Engineer: The target is the toxin component of a Fic family toxin-antitoxin system from Actinacidiphila glaucinigra: MSNEQPDHLHLEVPWLLQLAEQITGDPQANDFGPLFAAVSRHSAVAMGRDVYGSLWLKAGALLETLSRLRTLEHSNRQFALMAAIAFLQVNGHSVNFPPKEAAILVRDVAEGDKSVVDAARALRDWAAT

The starting binder is an antibody Fv: VH: QVQLQQSGAELVRPGTSVKISCKASGYPVTNLRRGWVKQRPGHGLEWIGDISLKNGKTNYNEKFKGKATLTADTSSSTAYMQLSSLTSEDSAVYFCATLLGLIMYWGQGTTLTVSS VL: DIQMTQSSSSFSVSLGDRTTITCKASEDILNFLAWFQQKPGNAPRLLISGASHLMTGVPSRFSGSGSGKDYTLSITSLQTEDVATYYCQQLLTTFYTFGGGTKLEIK

The two are predicted to dock like this:
């Protein structure tokens, strides 16, 4: 009856590893666990519905998971931001991040001062094209 | 992997319109935005705008509003740029491009010559 | 828009010498910076992504460095095939603006 095609493309672990190779200083991935956690979280389904019901909430979940859990030996906050950006890109959005505010958002999310919902609002406002 | 193939060179008269194409192949190109870049000798590179292959939404550089019209055919993964009211200022090489992460992928370029 | 400035439009350099090309952004671009090479009649060739990541197939004499607003492309032993125009591009936000280009020439 309804269209069965997924509303959003999700990131997968191999793609996250390819993105990690682009990080400044080329840090090694020392713990793959956070990659699987980020993939599982942003694509999670419960009771037949997405746990994160919007593109922006999924991007925020990626950002939070990868900024708080250490995948790489360094630069995990840059990696988290790039993963959120790449998720928006594969879903057809261009990115219009104000650089200072983007850095502050990632810091605040990583330190627990901002939630997935706060991140989603900011990302939506910056990627509204 | 990602491959962008553009339509061939165009020689056109002033005041007419032209439509150039950019077809993508390679995962995950179907939803990536397709951008367009103008390069004239001595003028560097300028981003014209981009279009979503998912929903057709556009983002135009203000300089090119009214000159360029971007469209897309999602089923063929093909983006189009129409340039209108052509003048000699529009003679350039036009590239299509797409961005994934920190890597920009480029088409081969389409040379447009506007000549009377 | 984020403006990208390459302060030199051209350099004349001897074969085998080291040269550097600089690029300044109007805002911190968080290392979302690419360097690419272009020869006449060709599409841009990506050399460096993420300010410092050397792309597969690019000779190791090329390197990128910098952070914040200030970025550098280095060529440590210039070869004849390196004669080209070099551009920086910010990739953080739309319209993914370009530097004006720096043309390398042989003395």
């Amino acid at each position: 009856m309804s269209n069965e095609q997924p509303d959003h493309l999700h990131l997968e672990v191999p793609w996250l590893l390819q993105l990690a190779e682009q990080i400044t200083g080329d840090p090694q991935a020392n713990d793959f666990g956070p990659l699987f956690a980020a993939v599982s979280r942003h694509s999670a389904v419960a009771m037949g519905r997405d746990v994160y019901g919007s593109l922006w909430l999924k991007a925020g979940a990626l950002l939070e998971t990868l900024s708080r859990l250490r995948t790489l030996e360094h630069s995990n906050r840059q990696f988290a931001l790039m993963a959120a950006i790449a998720f928006l890109q594969v879903n057809g959005h261009s990115v219009n991040f104000p650089p200072k505010e983007a850095a502050i958002l990632v810091r605040d999310v990583a330190e627990g001062d901002k939630s997935v919902v706060d991140a989603a609002r900011a990302l939506r406002d910056w990627a509204a094209t | 992997q990602v491959q962008l193939q553009q339509s061939g060179a165009e020689l056109v008269r002033p005041g007419t319109s032209v439509k150039i194409s950019c077809k993508a192949s390679g995962y995950p190109v179907t939803n990536l935005r397709r951008g367009w870049v103008k390069q004239r000798p001595g003028h560097g590179l300028e981003w014209i705008g981009d279009i979503s292959l998912k929903n057709g939404k556009t983002n135009y550089n203000e300089k090119f509003k009214g000159k360029a019209t971007l469209t897309a055919d999602t089923s063929s993964s093909t983006a189009y740029m129409q340039l209108s009211s052509l003048t000699s200022e529009d003679s350039a090489v036009y590239f299509c491009a797409t961005l994934l992460g920190l890597i920009m992928y480029w088409g081969q370029g389409t040379t447009l010559t506007v000549s009377s | 828009d984020i403006q990208m400035t390459q302060s030199s439009s051209s350099f004349s350099v001897s074969l085998g010498d080291r040269t550097t090309i600089t690029c300044k952004a109007s805002e911190d671009i968080l290392n979302f910076l690419a360097w690419f090479q272009q020869k006449p009649g060709n599409a841009p060739r990506l050399l460096i992504s993420g300010a410092s990541h050397l792309m597969t197939g690019v000779p190791s004499r090329f390197s990128g460095s910098g952070s914040g607003k200030d970025y550098t492309l280095s060529i440590t032993s210039l070869q004849t095939e390196d004669v080209a125009t070099y551009y920086c591009q910010q990739l953080l936000t739309t319209f993914y603006t370009f530097g004006g280009g720096t043309k390398l020439e042989i003395k």

Where does it sit?

Analyst: Binder residues carry HC or LC for heavy or light chain, numbered sequentially along each; unprefixed residues are the target's. The heavy chain covers L9, W15, Q22, M82 and Q89 through S94. The light chain lies against helical L81, M82 and I85, follows V95 through P99, and reaches T24. Every structure and binding outcome here comes from a prediction model, not a measurement.

Engineer: With that as the baseline, what happens to affinity when LC L92M is introduced?

Analyst: Predicted affinity holds steady, so the baseline stays. In CDR-L3, methionine rests against F97 and P99 as leucine does, apparently a comparable hydrophobic partner.

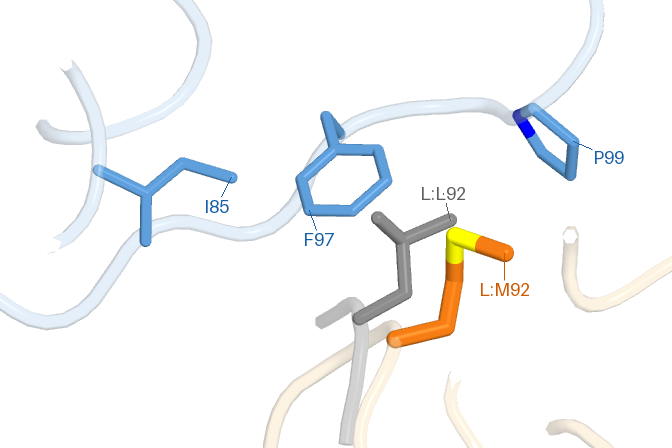
LC L92M beside I85, F97 and P99, with the old side chain gray, the new one orange and target residues blue. Each close-up shows one of several predicted models, with close polar atoms joined by dashes; the text goes by what most predictions agree on, which may be fewer bonds.

Engineer: In what direction, if any, would HC G101S + LC A51F move binding?

Analyst: Downward, in the prediction. HC S101 in CDR-H3 keeps glycine's backbone hydrogen bond to Q89. LC A51 in CDR-L2 grazes T24, while phenylalanine finds no stable partner. Hydrogen bonds from HC K54 to D7 and LC L30 to Q78 disappear. Neither replacement can be blamed alone.

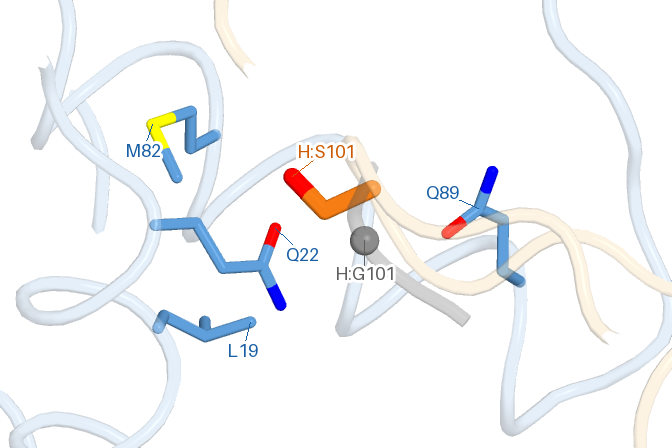
HC G101S with L19, Q22, M82 and Q89.

Engineer: I'm worried LC L92I might wreck binding. Should I be?

Analyst: No, it is predicted to enhance it. Isoleucine keeps the F97 and P99 contacts, and LC L30 gains P99, though other light-chain contacts drop away. Branching nearer the backbone may suit this nonpolar patch, but the contacts don't clearly explain the gain. This mutant becomes the baseline.

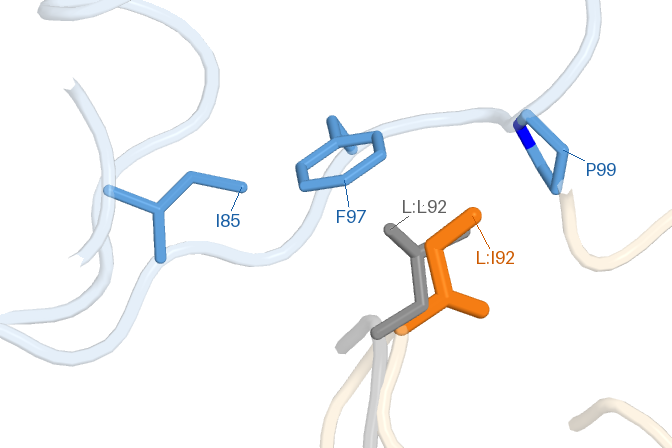
LC L92I with I85, F97 and P99.

Engineer: Classify the effect of HC R33S + HC L102D on binding as increased, decreased or unchanged.

Analyst: Sharply decreased, as modelled. In the baseline, HC R33 in CDR-H1 lies along G92, H93 and S94, while HC L102 in CDR-H3 meets Q22 and M82. The mutant cannot be placed reliably, so its contacts are unknown. Putting aspartate's charge beside M82 is plausibly costly, but either replacement could be responsible.

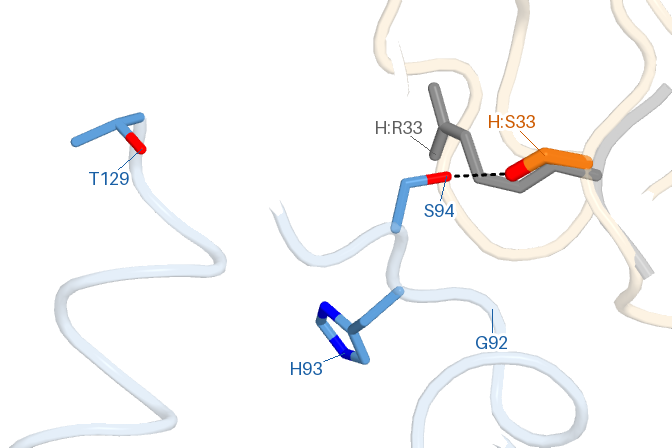
HC R33S with G92, H93, S94 and T129.

Engineer: What happens to affinity with LC L30E + LC S49K?

Analyst: Predicted affinity falls. Framework LC S49 only brushes Q22, whereas lysine rests on it and bonds to the E21 backbone. In CDR-L1, however, LC E30 keeps P99 but loses leucine's A103 contact and backbone bond to Q78. A charge may suit that nonpolar surface poorly, though the pair leaves this unresolved.

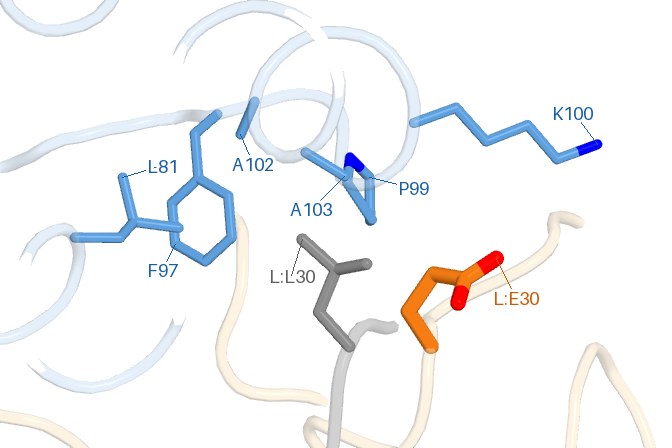
LC L30E with L81, F97, P99, K100 and A103.

Engineer: Which way, if any, would HC N31R + HC R33V move binding?

Analyst: Upward, by prediction, making this the baseline. Both sit in CDR-H1. HC R31 retains asparagine's L9 contact and adds a salt bridge to D7. HC V33 keeps H93 but gives up arginine's wider reach and its hydrogen bond to the G92 backbone. HC Y27 also gains L9. This mutant alone cannot divide the credit.

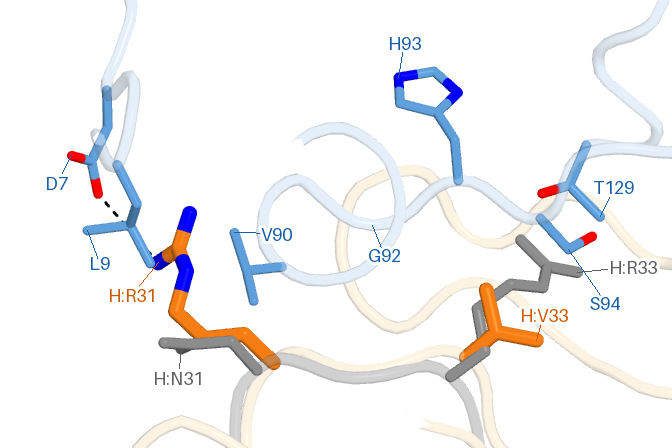
HC N31R + HC R33V with D7, L9, G92, H93 and S94.

Engineer: Should I worry that HC L32F might hurt binding?

Analyst: Yes, binding is predicted to worsen. This CDR-H1 leucine touches Q89 and V90; phenylalanine keeps only V90. Nearby, HC Y27 and HC R31 lose L9, and HC P28 loses V90, suggesting that the larger ring displaces the loop.

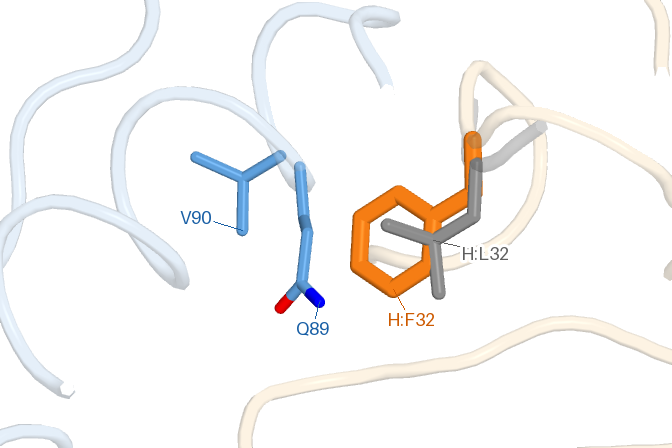
HC L32F with Q89 and V90.

Engineer: Is binding increased, decreased or unchanged by HC L99T?

Analyst: Essentially unchanged in the model, so leucine stays. Both side chains merely skim Q89 from CDR-H3, so a smaller, more polar one probably has little to lose.

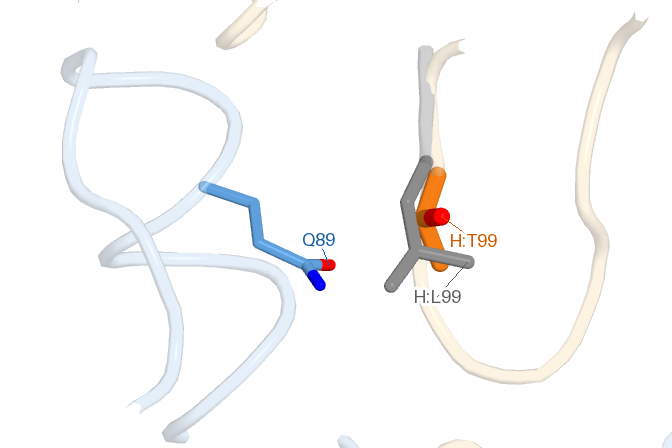
HC L99T beside Q89.

Engineer: What happens to affinity when HC R31N restores the asparagine?

Analyst: Computed affinity holds steady. The D7 salt bridge and L9 contact go, and asparagine just grazes V90 and G92. That points to HC R33V as the main source of the earlier gain, perhaps because compact, nonpolar valine fits well against H93. The baseline keeps HC R31.

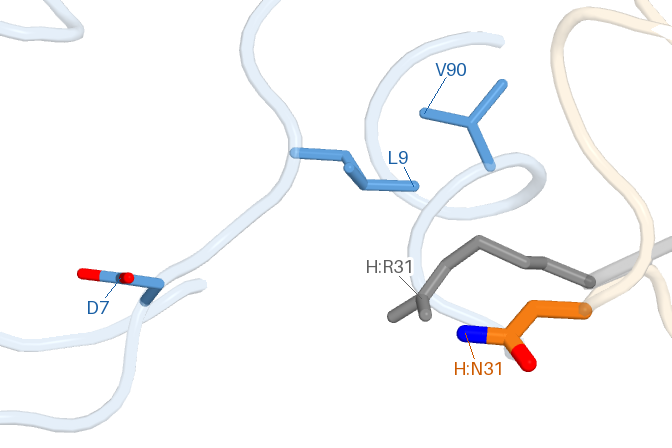
HC R31N with D7, L9 and V90.

Engineer: In what direction, if any, would HC N55S move binding?

Analyst: No direction; predicted binding stays put, as does the baseline. Either residue at this CDR-H2 position scarcely reaches T129, and the other contacts are undisturbed.

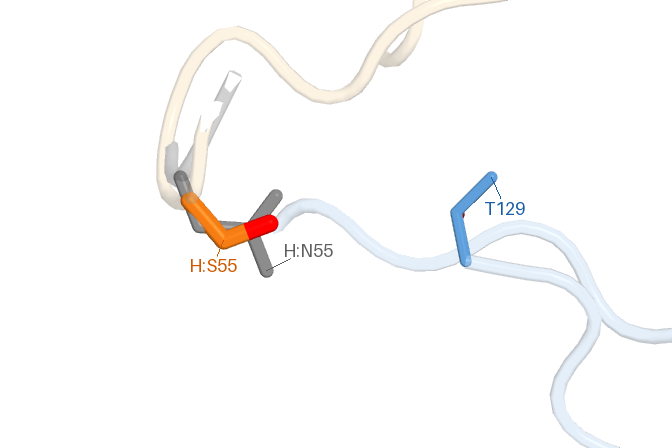
HC N55S beside T129.

Engineer: I'm worried HC R31K + LC S52Q might wreck binding. Should I be?

Analyst: No, it seems to leave predicted binding alone. HC K31 keeps the positive charge but loses the D7 salt bridge and L9 contact. In CDR-L2, LC Q52 trades serine's hydrogen bond to the G25 backbone for contact with T24. The salt bridge again looks dispensable, and neither replacement is kept.

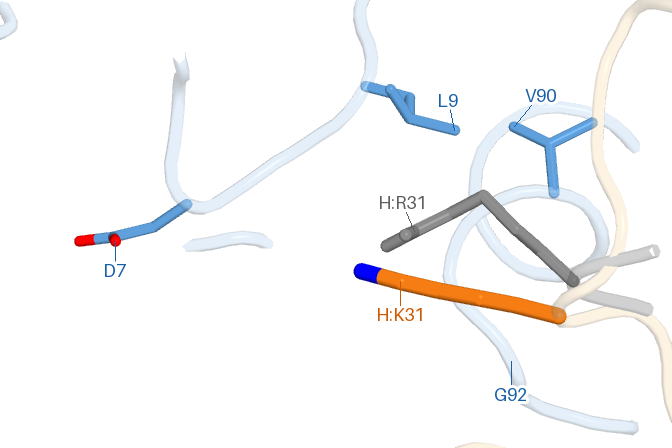
HC R31K with D7, L9, V90 and G92.

Engineer: How would you classify the effect of HC V33T + HC L99Y on binding?

Analyst: Greatly decreased, according to the prediction. HC T33 loses valine's firm contact with H93, while HC Y99 presses against Q89, which leucine hardly reaches. A hydroxyl in place of valine's methyl may weaken packing, or the tyrosine ring may crowd CDR-H3. The effects aren't separated, and these modest contact changes don't explain so large a drop.

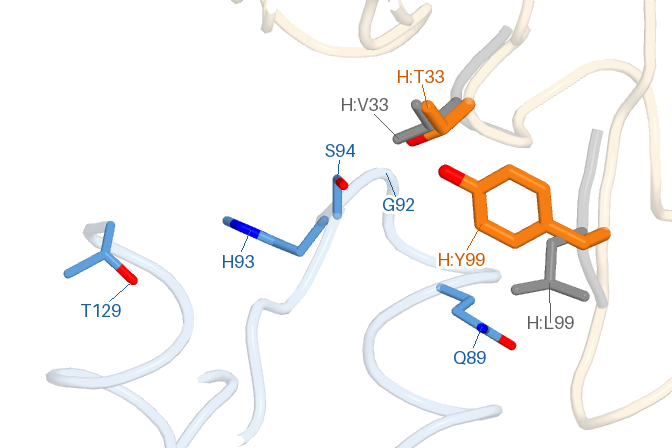
HC V33T + HC L99Y with Q89, G92, H93 and S94.

Engineer: What happens to affinity when HC L99R is introduced?

Analyst: Modelled affinity falls. Arginine makes only glancing contact with I85 and Q89, and LC T93 loses its hydrogen bond to N96. Since threonine is tolerated and the tyrosine-containing mutant fares badly, I infer that this position has limited room.

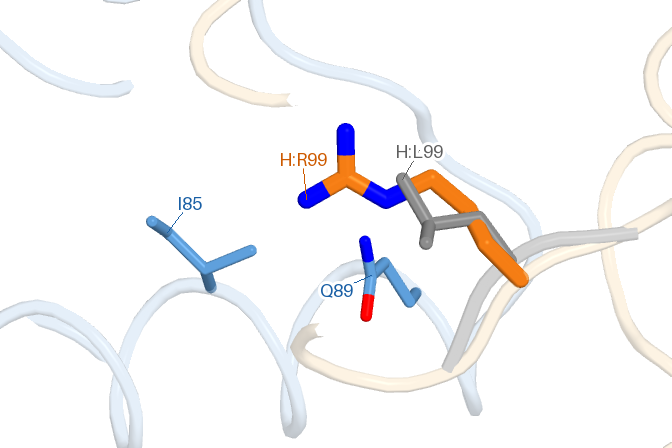
HC L99R with I85 and Q89.

Engineer: Which way, if any, would LC F32W move binding?

Analyst: It is expected to stay put. In CDR-L1, phenylalanine rests on I85, and tryptophan extends to M82 and F97 as well. Meanwhile HC P28 loses W15 and V90, and HC L32 loses Q89. Gains on one chain may cancel losses on the other. The baseline stands.

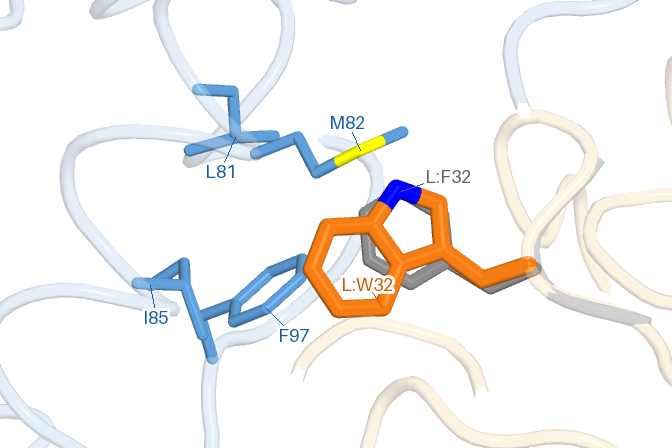
LC F32W with L81, M82, I85 and F97.

Engineer: Should I worry about HC L102S + LC E27F?

Analyst: Yes, binding is predicted to worsen greatly. HC S102 keeps the backbone bond to Q22 and adds a side-chain hydrogen bond, but loses leucine's packing against Q22 and M82. In CDR-L1, LC F27 touches P99 as glutamate does, while LC L30 loses it. Both mutants that make HC L102 polar fare very poorly, suggesting its hydrophobic bulk matters, although neither isolates it.

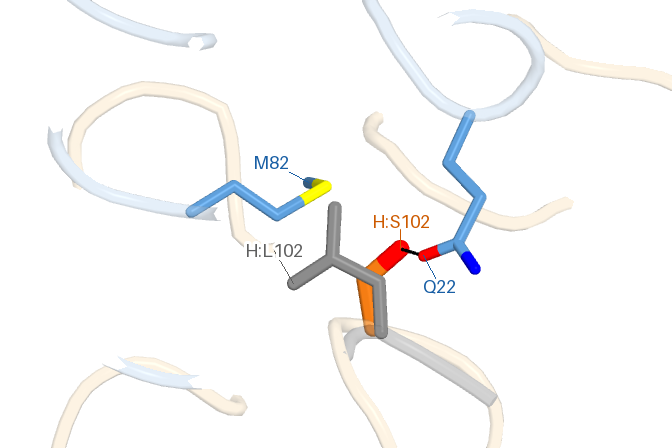
HC L102S with Q22 and M82.

Engineer: Classify the effect of HC G101L on binding as increased, decreased or unchanged.

Analyst: Greatly increased in the prediction, and this becomes the baseline. Glycine offers only a backbone bond to Q89. Leucine lays its side chain against W15, and its backbone bonds to Q22. Neighbouring HC L102 gives up its own Q22 bond and gains L19 and I85. CDR-H3 appears to resettle so that both leucines cover hydrophobic surface on the target's helices.

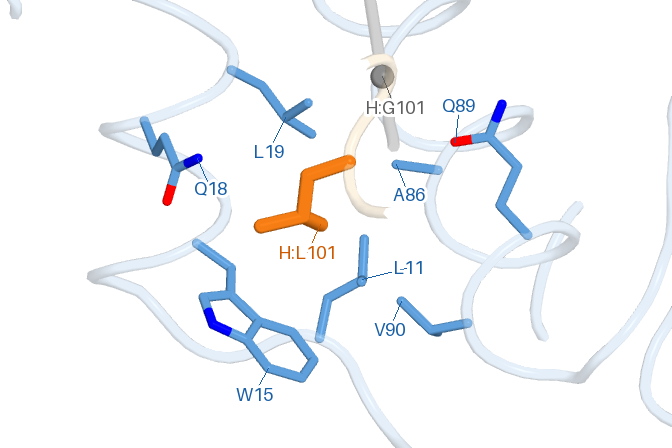
HC G101L with W15, Q18, L19, A86 and Q89.

Engineer: What happens to affinity with LC G50A?

Analyst: Predicted affinity holds steady. In CDR-L2, glycine skims Q22 and T24, while alanine settles against Q22. HC N59 gains a hydrogen bond to S94 and LC N31 loses its bond to T24, apparently an even trade. Glycine stays.

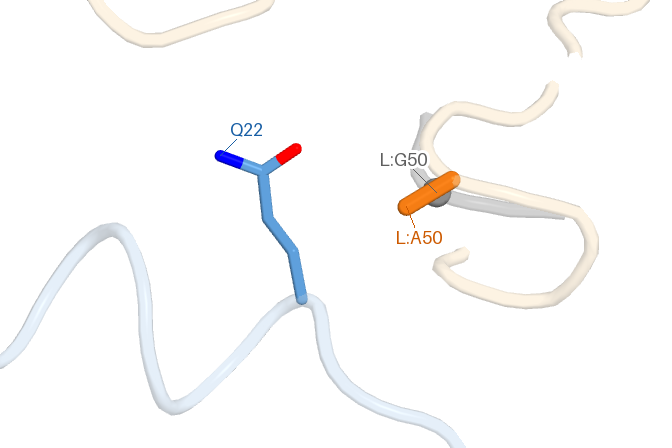
LC G50A beside Q22.

Engineer: Which design comes out best overall?

Analyst: The one carrying HC N31R + HC R33V + HC G101L + LC L92I. It has a confidently modelled interface and is predicted to bind far better than the start: VH: QVQLQQSGAELVRPGTSVKISCKASGYPVTRLVRGWVKQRPGHGLEWIGDISLKNGKTNYNEKFKGKATLTADTSSSTAYMQLSSLTSEDSAVYFCATLLLLIMYWGQGTTLTVSS VL: DIQMTQSSSSFSVSLGDRTTITCKASEDILNFLAWFQQKPGNAPRLLISGASHLMTGVPSRFSGSGSGKDYTLSITSLQTEDVATYYCQQLITTFYTFGGGTKLEIK

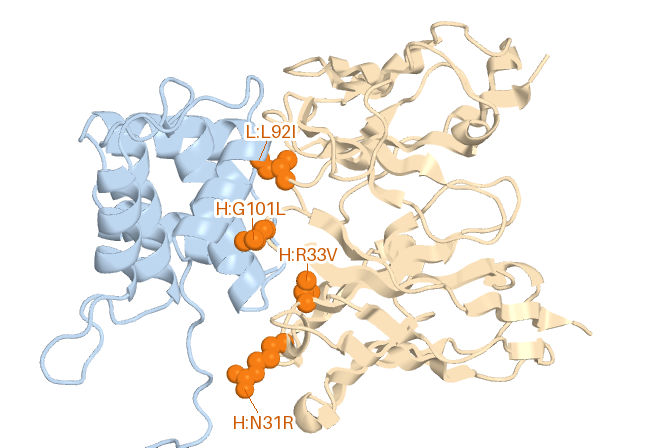
The final complex, with the target pale blue, the binder pale orange and side chains that differ from the start as orange spheres.

Engineer: So what does this target want from a binder?

Analyst: The predictions favor aliphatic side chains of the right shape. Foremost is CDR-H3, with HC L101 against W15 and HC L102 against L19, M82 and I85. They also favor valine at HC 33 along G92 to S94, leucine at HC 32 on V90, and isoleucine at LC 92 on F97 and P99. LC L30 covers P99 and A103, and either phenylalanine or tryptophan serves at LC 32 over I85. Hydrogen bonds from the binder's backbone to Q22, Q78, Q89 and V95 through F97 frame this packing.

They disfavor phenylalanine at HC 32 and arginine, perhaps any bulky residue, at HC 99. With less certainty, because the evidence comes from paired replacements, they also disfavor polar residues at HC 102, small hydroxyl-bearing ones at HC 33 and glutamate at LC 30. The D7 salt bridge and small changes at HC 55 or LC 50 make little difference to predicted binding.